# Replacements in a nanobody against an OmpA-like domain

The target is an OmpA-like domain-containing protein from Candidatus Mesenet.

Target sequence: MKNMSPMPHNNQKLWKIYFSCDKSEITDENKSRLLDIVEFLQINPDRVIKIIGHTDQCCVSNGRNKKKYNFILGKRRADAIKEYIINCNQSLKYRIYTESKGESEPEIIGTGEKAWSKNRRVVVVVS

Starting nanobody, numbered sequentially along the chain: EVQLVESGGGLVQAGGSLRLSCVASGITISNDFMAWYRQPPGNERDWVATILDDETFYADSVKGRFTVSRDNAKNTLYLQMNSLEPEDTATYYCWDQDRNIWGQGTLVTVSS

Folding the sequences together gives this model.
């Protein structure tokens, strides 16, 4: 992705990691971003991170089943990120919190792949 | 008037238990995506637990100690908190995610 969202240099550090539809696997493309997070935590021993899983609203099912499915998928994405980081350095285990928002907090509001591809994400936020 | 009202908070010694309640009025929560969050003093609000239908989900920090449940006849969401630790000290909030309605919170203080 070109022209990343500007980040406040003195306030909030965050990373975004994108996923294919229905996938929660860590890809080789994502690994470099995850190693940056590991390095950040090692350099900043008093900081913790929150990993928030998100999904798009594109779904084969509707209503309650869609919300439930997407909550679980968001949690799996967040947990996959946590597990990768912990495997790199076990001492980070208690500095990483995960949660899922499922489909409820889209980055881009809309229908279609243009919006959905931006919403299939994990957001890692420094607390 | 629609609201969520938490209760059951208080002061408890480490190792103790509390049961929080969240009573809904003006809406029926039996089919809603419900959650508990907590805000430790001076910190951001953190996710604790979620219930949708019969499925429950927990933050790693509370797994095995906390149980979320719902009593549809009483239109009430519960959080059973066992083996409490000082790190569990926070204001606990009930959230109806489908309607985006928060309760006012109930304070839990765990002393050593």
């Amino acid at each position: 992705m070109k022209n990343m969202s500007p980040m406040p240099h003195n306030n909030q550090k965050l990373w975004k990691i994108y996923f294919s539809c229905d996938k929660s696997e860590i890809t080789d493309e994502n690994k470099s971003r995850l190693l940056d997070i590991v390095e950040f935590l090692q350099i900043n021993p008093d900081r913790v991170i929150k990993i928030i899983g998100h999904t798009d609203q594109c779904c084969v099912s509707n209503g309650r089943n869609k919300k439930k499915y997407n909550f679980i998928l968001g949690k799996r994405r967040a947990d996959a990120i946590k597990e990768y980081i912990i495997n790199c350095n076990q001492s980070l285990k208690y500095r990483i919190y995960t949660e899922s928002k499922g489909e409820s907090e889209p980055e881009i509001i809309g229908t279609g792949e243009k919006a959905w591809s931006k919403n299939r994400r994990v957001v890692v936020v420094v607390s | 008037e629609v609201q969520l009202v938490e209760s059951g908070g208080g002061l408890v010694q480490a190792g103790g238990s509390l049961r929080l309640s969240c009573v809904a009025s003006g809406i029926t929560i039996s089919n809603d995506f419900m959650a508990w969050y907590r805000q430790p003093p001076g910190n951001e609000r953190d996710w604790v637990a979620t219930i949708l239908d019969d499925e429950t989900f927990y933050a790693d920090s509370v797994k095995g100690r906390f149980t979320v449940s719902r009593d549809n006849a009483k239109n009430t969401l519960y959080l059973q908190m066992n083996s409490l630790e000082p790190e569990d000290t926070a204001t606990y909030y009930c959230w109806d995610q489908d309607r985006n309605i928060w309760g006012q919170g109930t304070l839990v203080t765990v002393s050593s």

Every structure and effect here is a computed prediction, unconfirmed by experiment.

## Step 1: p.Thr50Asp/p.Glu55Lys

If we introduce p.Thr50Asp/p.Glu55Lys, we see looser predicted binding. In the binder's CDR2, Thr50 rests against target Phe71 and Glu55 forms a salt bridge with target Lys68. The variant cannot be placed reliably, but both replacements look unfavorable: one puts a charge beside an aromatic ring, and the other turns attraction into likely repulsion. The starting design remains the baseline.

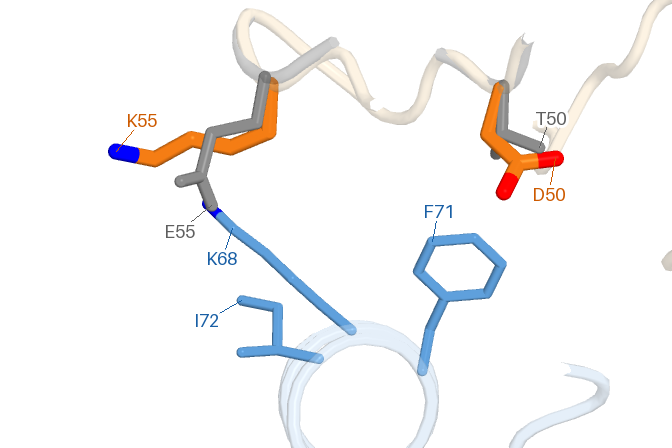
Binder p.Thr50Asp/p.Glu55Lys laid onto the baseline pose near target Lys68, Phe71 and Ile72, with old side chains gray, new ones orange and target residues blue. Only one of the repeated predictions is pictured each time, with dashes for its possible hydrogen bonds; the description keeps to bonds found in a majority of the models.

## Step 2: p.Asn31Ile/p.Arg99Tyr

If p.Asn31Ile/p.Arg99Tyr is engineered into this binder, the target is predicted to find it a looser partner. Binder Asn31, in CDR1, makes a backbone hydrogen bond to target Arg64, while binder Arg99, in CDR3, has no consistent partner. The variant's placement is uncertain, so contacts cannot say which replacement is responsible. Neither is kept.

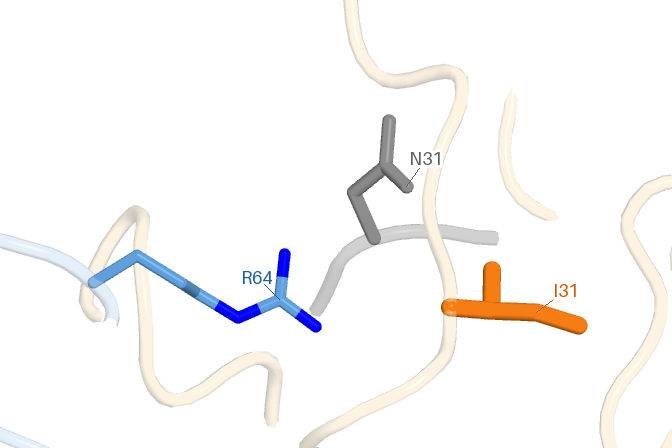
Binder p.Asn31Ile beside target Arg64.

## Step 3: p.Asp98Glu

With p.Asp98Glu, binding is expected to stay about level with the baseline. Binder Asp98, in CDR3, forms a salt bridge with target Lys67. The longer glutamate keeps that bridge and also lies against the lysine, in a shifted pose. Charge seems to matter more than reach here, and the baseline keeps Asp98.

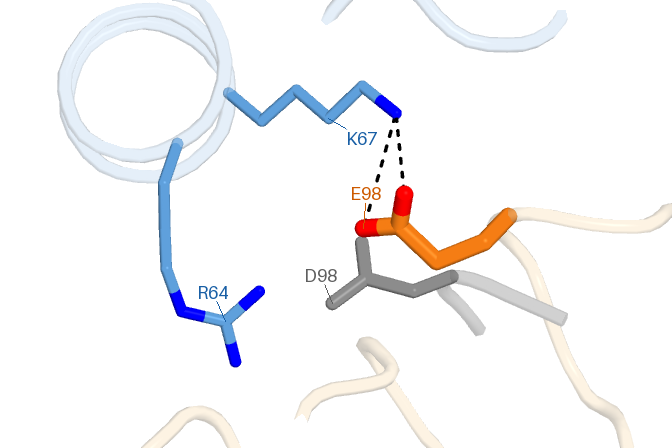
Binder p.Asp98Glu with target Arg64 and Lys67.

## Step 4: p.Phe33Leu/p.Gln97Phe

Due to p.Phe33Leu/p.Gln97Phe, the modelled interaction is undermined. Binder Phe33, in CDR1, leans on target Lys67, and binder Gln97, in CDR3, only grazes target Lys101 and Ser104. Leucine may cover the lysine's hydrocarbon stem less well than a ring does, but no dependable pose emerges and the two effects cannot be separated. The pair is dropped.

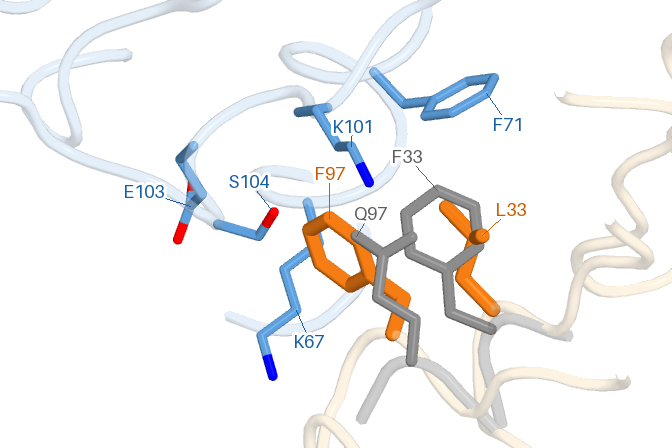
Binder p.Phe33Leu/p.Gln97Phe with target Lys67, Phe71, Lys101 and Ser104.

## Step 5: p.Gln97His

The p.Gln97His variant's predicted affinity appears lower than the baseline's. A rigid imidazole replaces the binder's flexible amide near target Lys101 and Ser104, and the binder no longer settles into a clear position. The glutamine's faint contacts do not explain the loss. The baseline keeps Gln97.

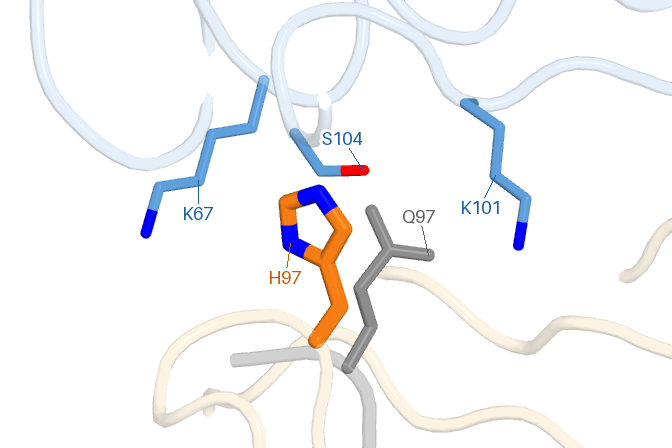
Binder p.Gln97His with target Lys67, Lys101 and Ser104.

## Step 6: p.Ser30Pro/p.Asn100Lys

Judged against the baseline, the p.Ser30Pro/p.Asn100Lys variant's predicted hold on the target is firmer. In the binder's CDR3, Asn100 has no lasting contact, whereas Lys100 donates a hydrogen bond to the backbone of target Ser104. Binder Gln97 now also settles against that serine.

Lysine's longer reach plausibly helps. Binder position 30 makes no consistent contact before or after, though proline could contribute by stiffening CDR1. Both replacements enter the baseline.

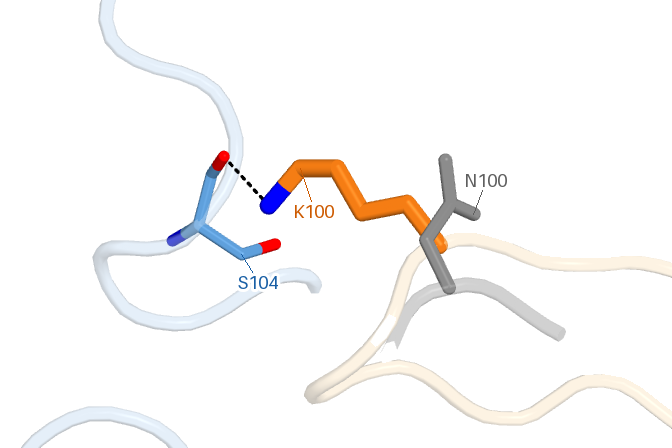
Binder p.Asn100Lys beside target Ser104.

## Step 7: p.Thr50Ser/p.Asp98Ser

If we introduce p.Thr50Ser/p.Asp98Ser, we see much looser computed binding. Binder Thr50 loses a methyl group beside target Phe71, and binder Asp98 loses the charge that pairs with target Lys67. The tolerance for glutamate in step 3 fits a need for that charge, but the variant has no trustworthy pose and either loss could matter. The baseline stands.

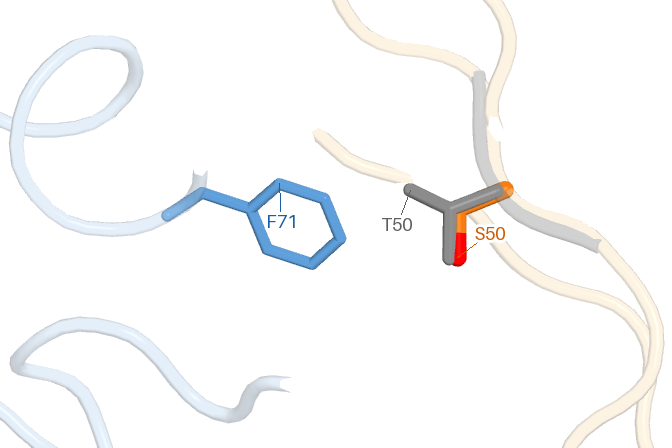
Binder p.Thr50Ser laid onto the baseline pose beside target Phe71.

## Step 8: p.Phe33Leu/p.Leu52Phe

With p.Phe33Leu/p.Leu52Phe built into the binder, the target is expected to find it a looser partner. In the starting complex, binder Phe33 and Leu52 lie against target Lys67 and Lys68, respectively. Swapping them between CDR1 and CDR2 preserves overall hydrophobicity, which suggests that shape matters along this target helix. The new contacts are uncertain, and the swap is discarded.

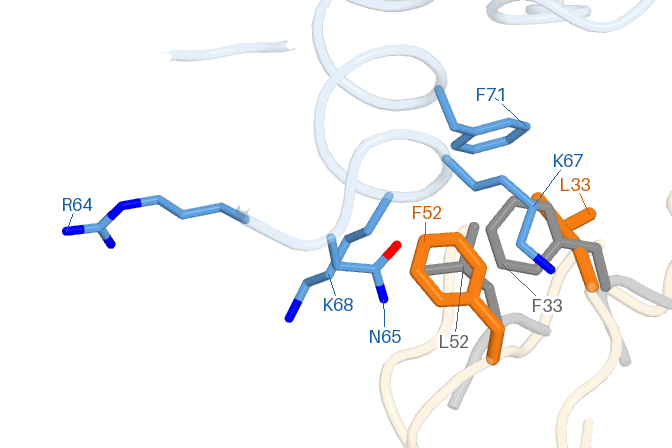
Binder p.Phe33Leu/p.Leu52Phe with target Arg64, Lys67, Lys68 and Phe71.

## Step 9: p.Asp32Pro/p.Gln97Leu

Once p.Asp32Pro/p.Gln97Leu is in place, binding is expected to fall far below the baseline. Binder Gln97 sits against target Ser104, and leucine removes its polar end. Binder Asp32 has no regular target partner, but proline could distort CDR1 next to Phe33. Without a reliable pose, both explanations stay tentative. Neither replacement is carried forward.

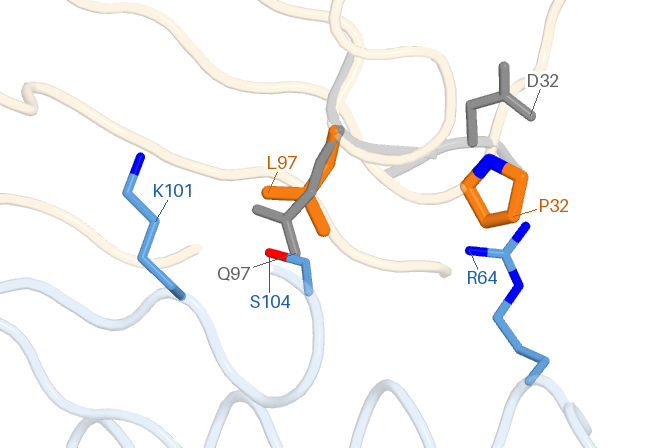
Binder p.Asp32Pro/p.Gln97Leu laid onto the baseline pose with target Arg64, Lys101 and Ser104.

## Step 10: p.Phe57Val

Under p.Phe57Val, the modelled interaction is essentially undisturbed. Binder Phe57, in CDR2, covers target Phe71 and Ile72, while valine meets target Phe71 and Lys75. Elsewhere, the hydrogen bond from binder Lys100 to target Ser104 disappears. A smaller hydrophobic side chain apparently suffices here, but it brings no net gain, so the baseline retains Phe57.

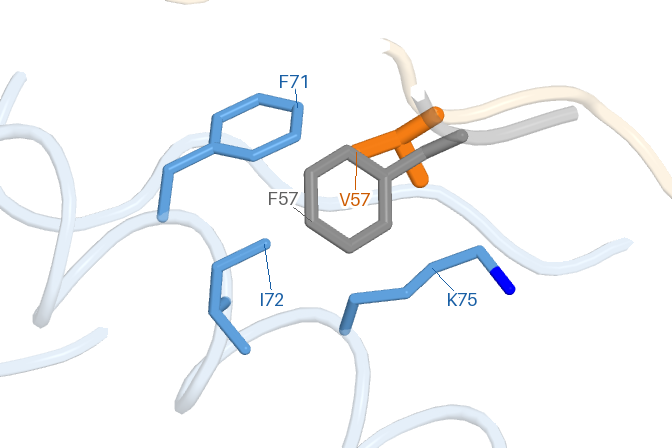
Binder p.Phe57Val with target Phe71, Ile72 and Lys75.

## Step 11: p.Phe33Ile/p.Asp53Leu

The p.Phe33Ile/p.Asp53Leu variant's computed affinity appears far lower than the baseline's. Binder Asp53, in CDR2, lies against target Arg64 and forms a salt bridge with it, which leucine cannot do. Isoleucine meanwhile removes the ring at binder position 33. Either could weaken the grip on the helix, though the variant's position is unresolved. Both are set aside.

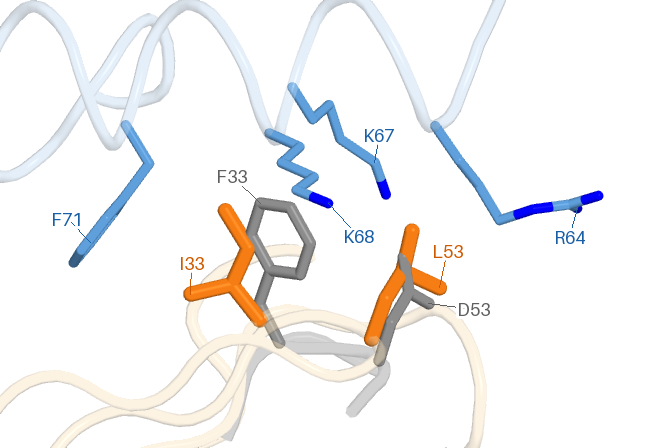
Binder p.Phe33Ile/p.Asp53Leu with target Arg64, Lys67, Lys68 and Phe71.

## Step 12: p.Gln97Tyr

Compared with the baseline, p.Gln97Tyr gives a firmer predicted hold. Glutamine and tyrosine at this binder position both rest on target Ser104, so no new partner explains the gain. Tyrosine's broad ring may fit that loop better while still offering a polar tip. As the only replacement, it earns the credit, and Tyr97 joins the baseline.

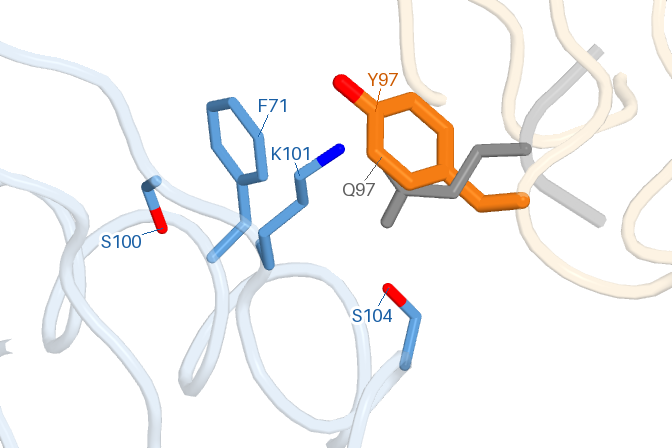
Binder p.Gln97Tyr with target Phe71, Ser100, Lys101 and Ser104.

## Step 13: p.Phe33Leu/p.Glu55Thr

If we introduce p.Phe33Leu/p.Glu55Thr, we see far looser predicted binding. In the baseline, binder Phe33 spans target Lys67 and Phe71, but leucine reaches only Phe71. Binder Thr55 still touches target Lys68 but lacks glutamate's salt bridge, and the pose shifts. Two smaller side chains seem to give up contacts without supplying others. The baseline is unchanged.

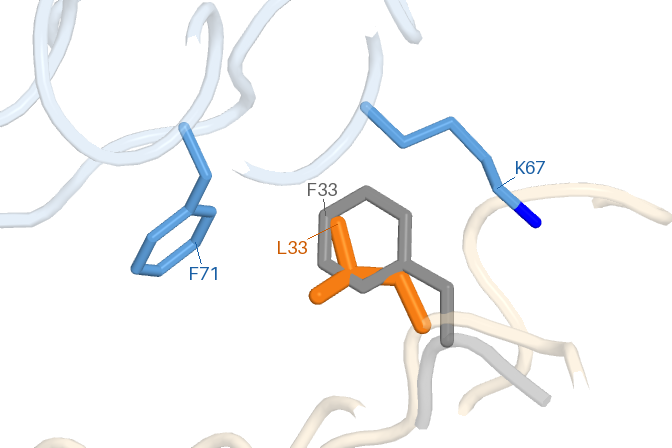
Binder p.Phe33Leu with target Lys67 and Phe71.

## Step 14: p.Tyr97His

If p.Tyr97His is engineered into this binder, the target is predicted to find it a much looser partner. Tyrosine sits against target Ser104, whereas histidine only brushes it. A hydrogen bond between binder framework Tyr37 and target Glu99 is also lost. Together with step 5, this suggests that the small, rigid imidazole fits the site poorly. The baseline keeps Tyr97.

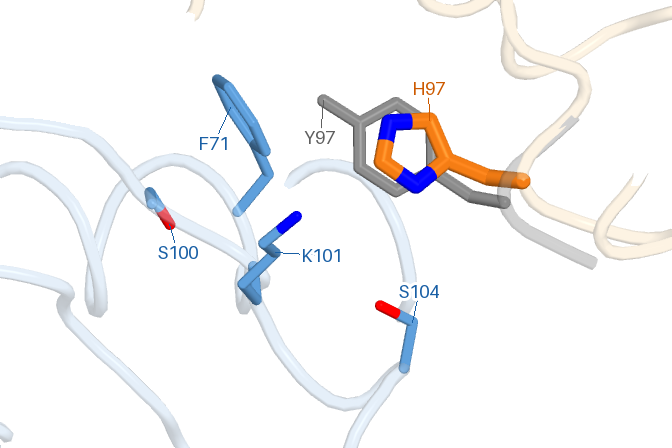
Binder p.Tyr97His with target Phe71, Ser100, Lys101 and Ser104.

## Step 15: p.Pro30Ser/p.Lys100Asn

With p.Pro30Ser/p.Lys100Asn, binding is expected to decrease sharply relative to the baseline. Reversing step 6 removes the hydrogen bond from binder Lys100 to the backbone of target Ser104. Binder Phe33 also loses target Phe71 and picks up target Arg64 and Lys68. This supports the value of the binder's Pro30 and Lys100 as a pair without separating them, and both stay.

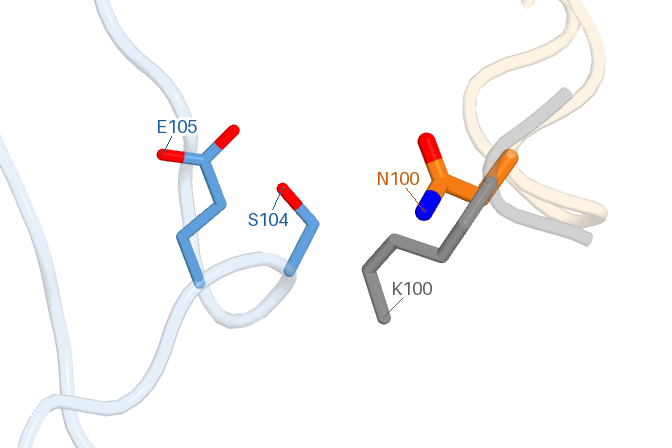
Binder p.Lys100Asn with target Ser104 and Glu105.

## Step 16: p.Asp54Glu

After p.Asp54Glu, the computed interaction is largely undisturbed. Binder Asp54, in CDR2, only skims target Lys68, and glutamate finds no stable partner. The replacement preserves the charge and has little contact to lose, which probably accounts for the level result. Asp54 remains in the baseline.

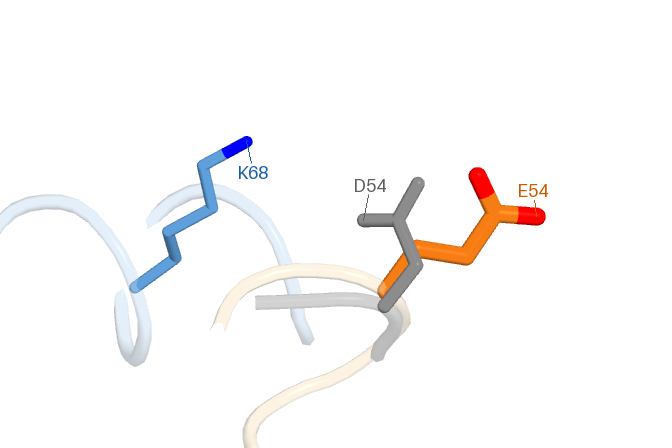
Binder p.Asp54Glu beside target Lys68.

## Step 17: p.Glu55Leu/p.Phe57Val

The p.Glu55Leu/p.Phe57Val variant's predicted affinity appears far higher than the baseline's. Binder Leu55 gives up the salt bridge to target Lys68 but still lies against it, and now reaches target Ile72. Binder Val57 keeps target Phe71 while releasing Ile72, and binder Asp54 takes over the salt bridge.

The loop thus seems to gain a better hydrophobic fit while preserving its charge pairing. Valine alone is neutral on the earlier baseline of step 10, which points to leucine or to cooperation between the two. Both are carried forward.

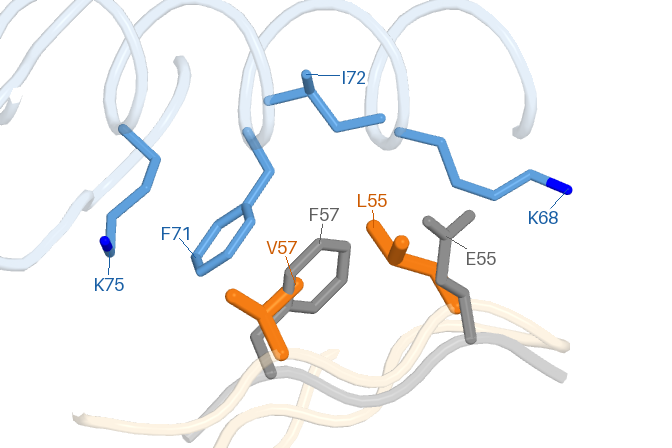
Binder p.Glu55Leu/p.Phe57Val with target Lys68, Phe71, Ile72 and Lys75.

## The resulting design

The best design overall is p.Ser30Pro/p.Glu55Leu/p.Phe57Val/p.Gln97Tyr/p.Asn100Lys. Its interface is modelled with confidence, and its predicted binding is far stronger than the starting nanobody's.

Final sequence: EVQLVESGGGLVQAGGSLRLSCVASGITIPNDFMAWYRQPPGNERDWVATILDDLTVYADSVKGRFTVSRDNAKNTLYLQMNSLEPEDTATYYCWDYDRKIWGQGTLVTVSS

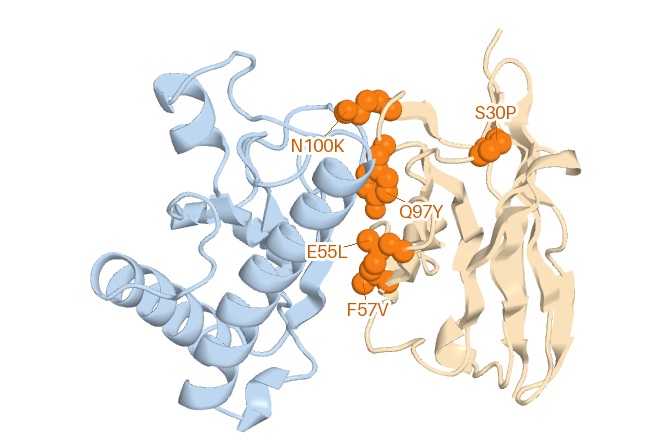
The whole final complex, with the target pale blue, the binder pale orange and side chains that differ from the start as orange spheres.

## What this target wants from a binder

Along the target helix, the predictions favor hydrophobic contact bordered by acids. Binder Phe33, Thr50 and Val57 gather around target Phe71, while binder Leu52 and Leu55 together cover target Lys67, Lys68 and Ile72. Binder Asp53 and Asp54 pair with target Lys68, and an acid at binder position 98 pairs with target Lys67.

At the target's Ser104 loop, they favor binder Tyr97 for packing and binder Lys100 for hydrogen bonding, the latter tested only together with Pro30. The binder's framework contributes too, though it is never varied: Tyr37 bonds to target Glu99 and Lys101, Trp47 meets target Lys75 and Glu99, Asp60 pairs with target Lys82, and Arg45 and Trp102 touch target Met4.

In the binder, the predictions most directly disfavor histidine at 97. Variants that remove the ring at 33, replace Thr50, neutralize 53 or 98, or put lysine or threonine at 55 also fare worse, although each carries a second replacement. Giving up a salt bridge looks favorable here when the new side chain adds hydrophobic contact and a neighboring acid takes over the pairing.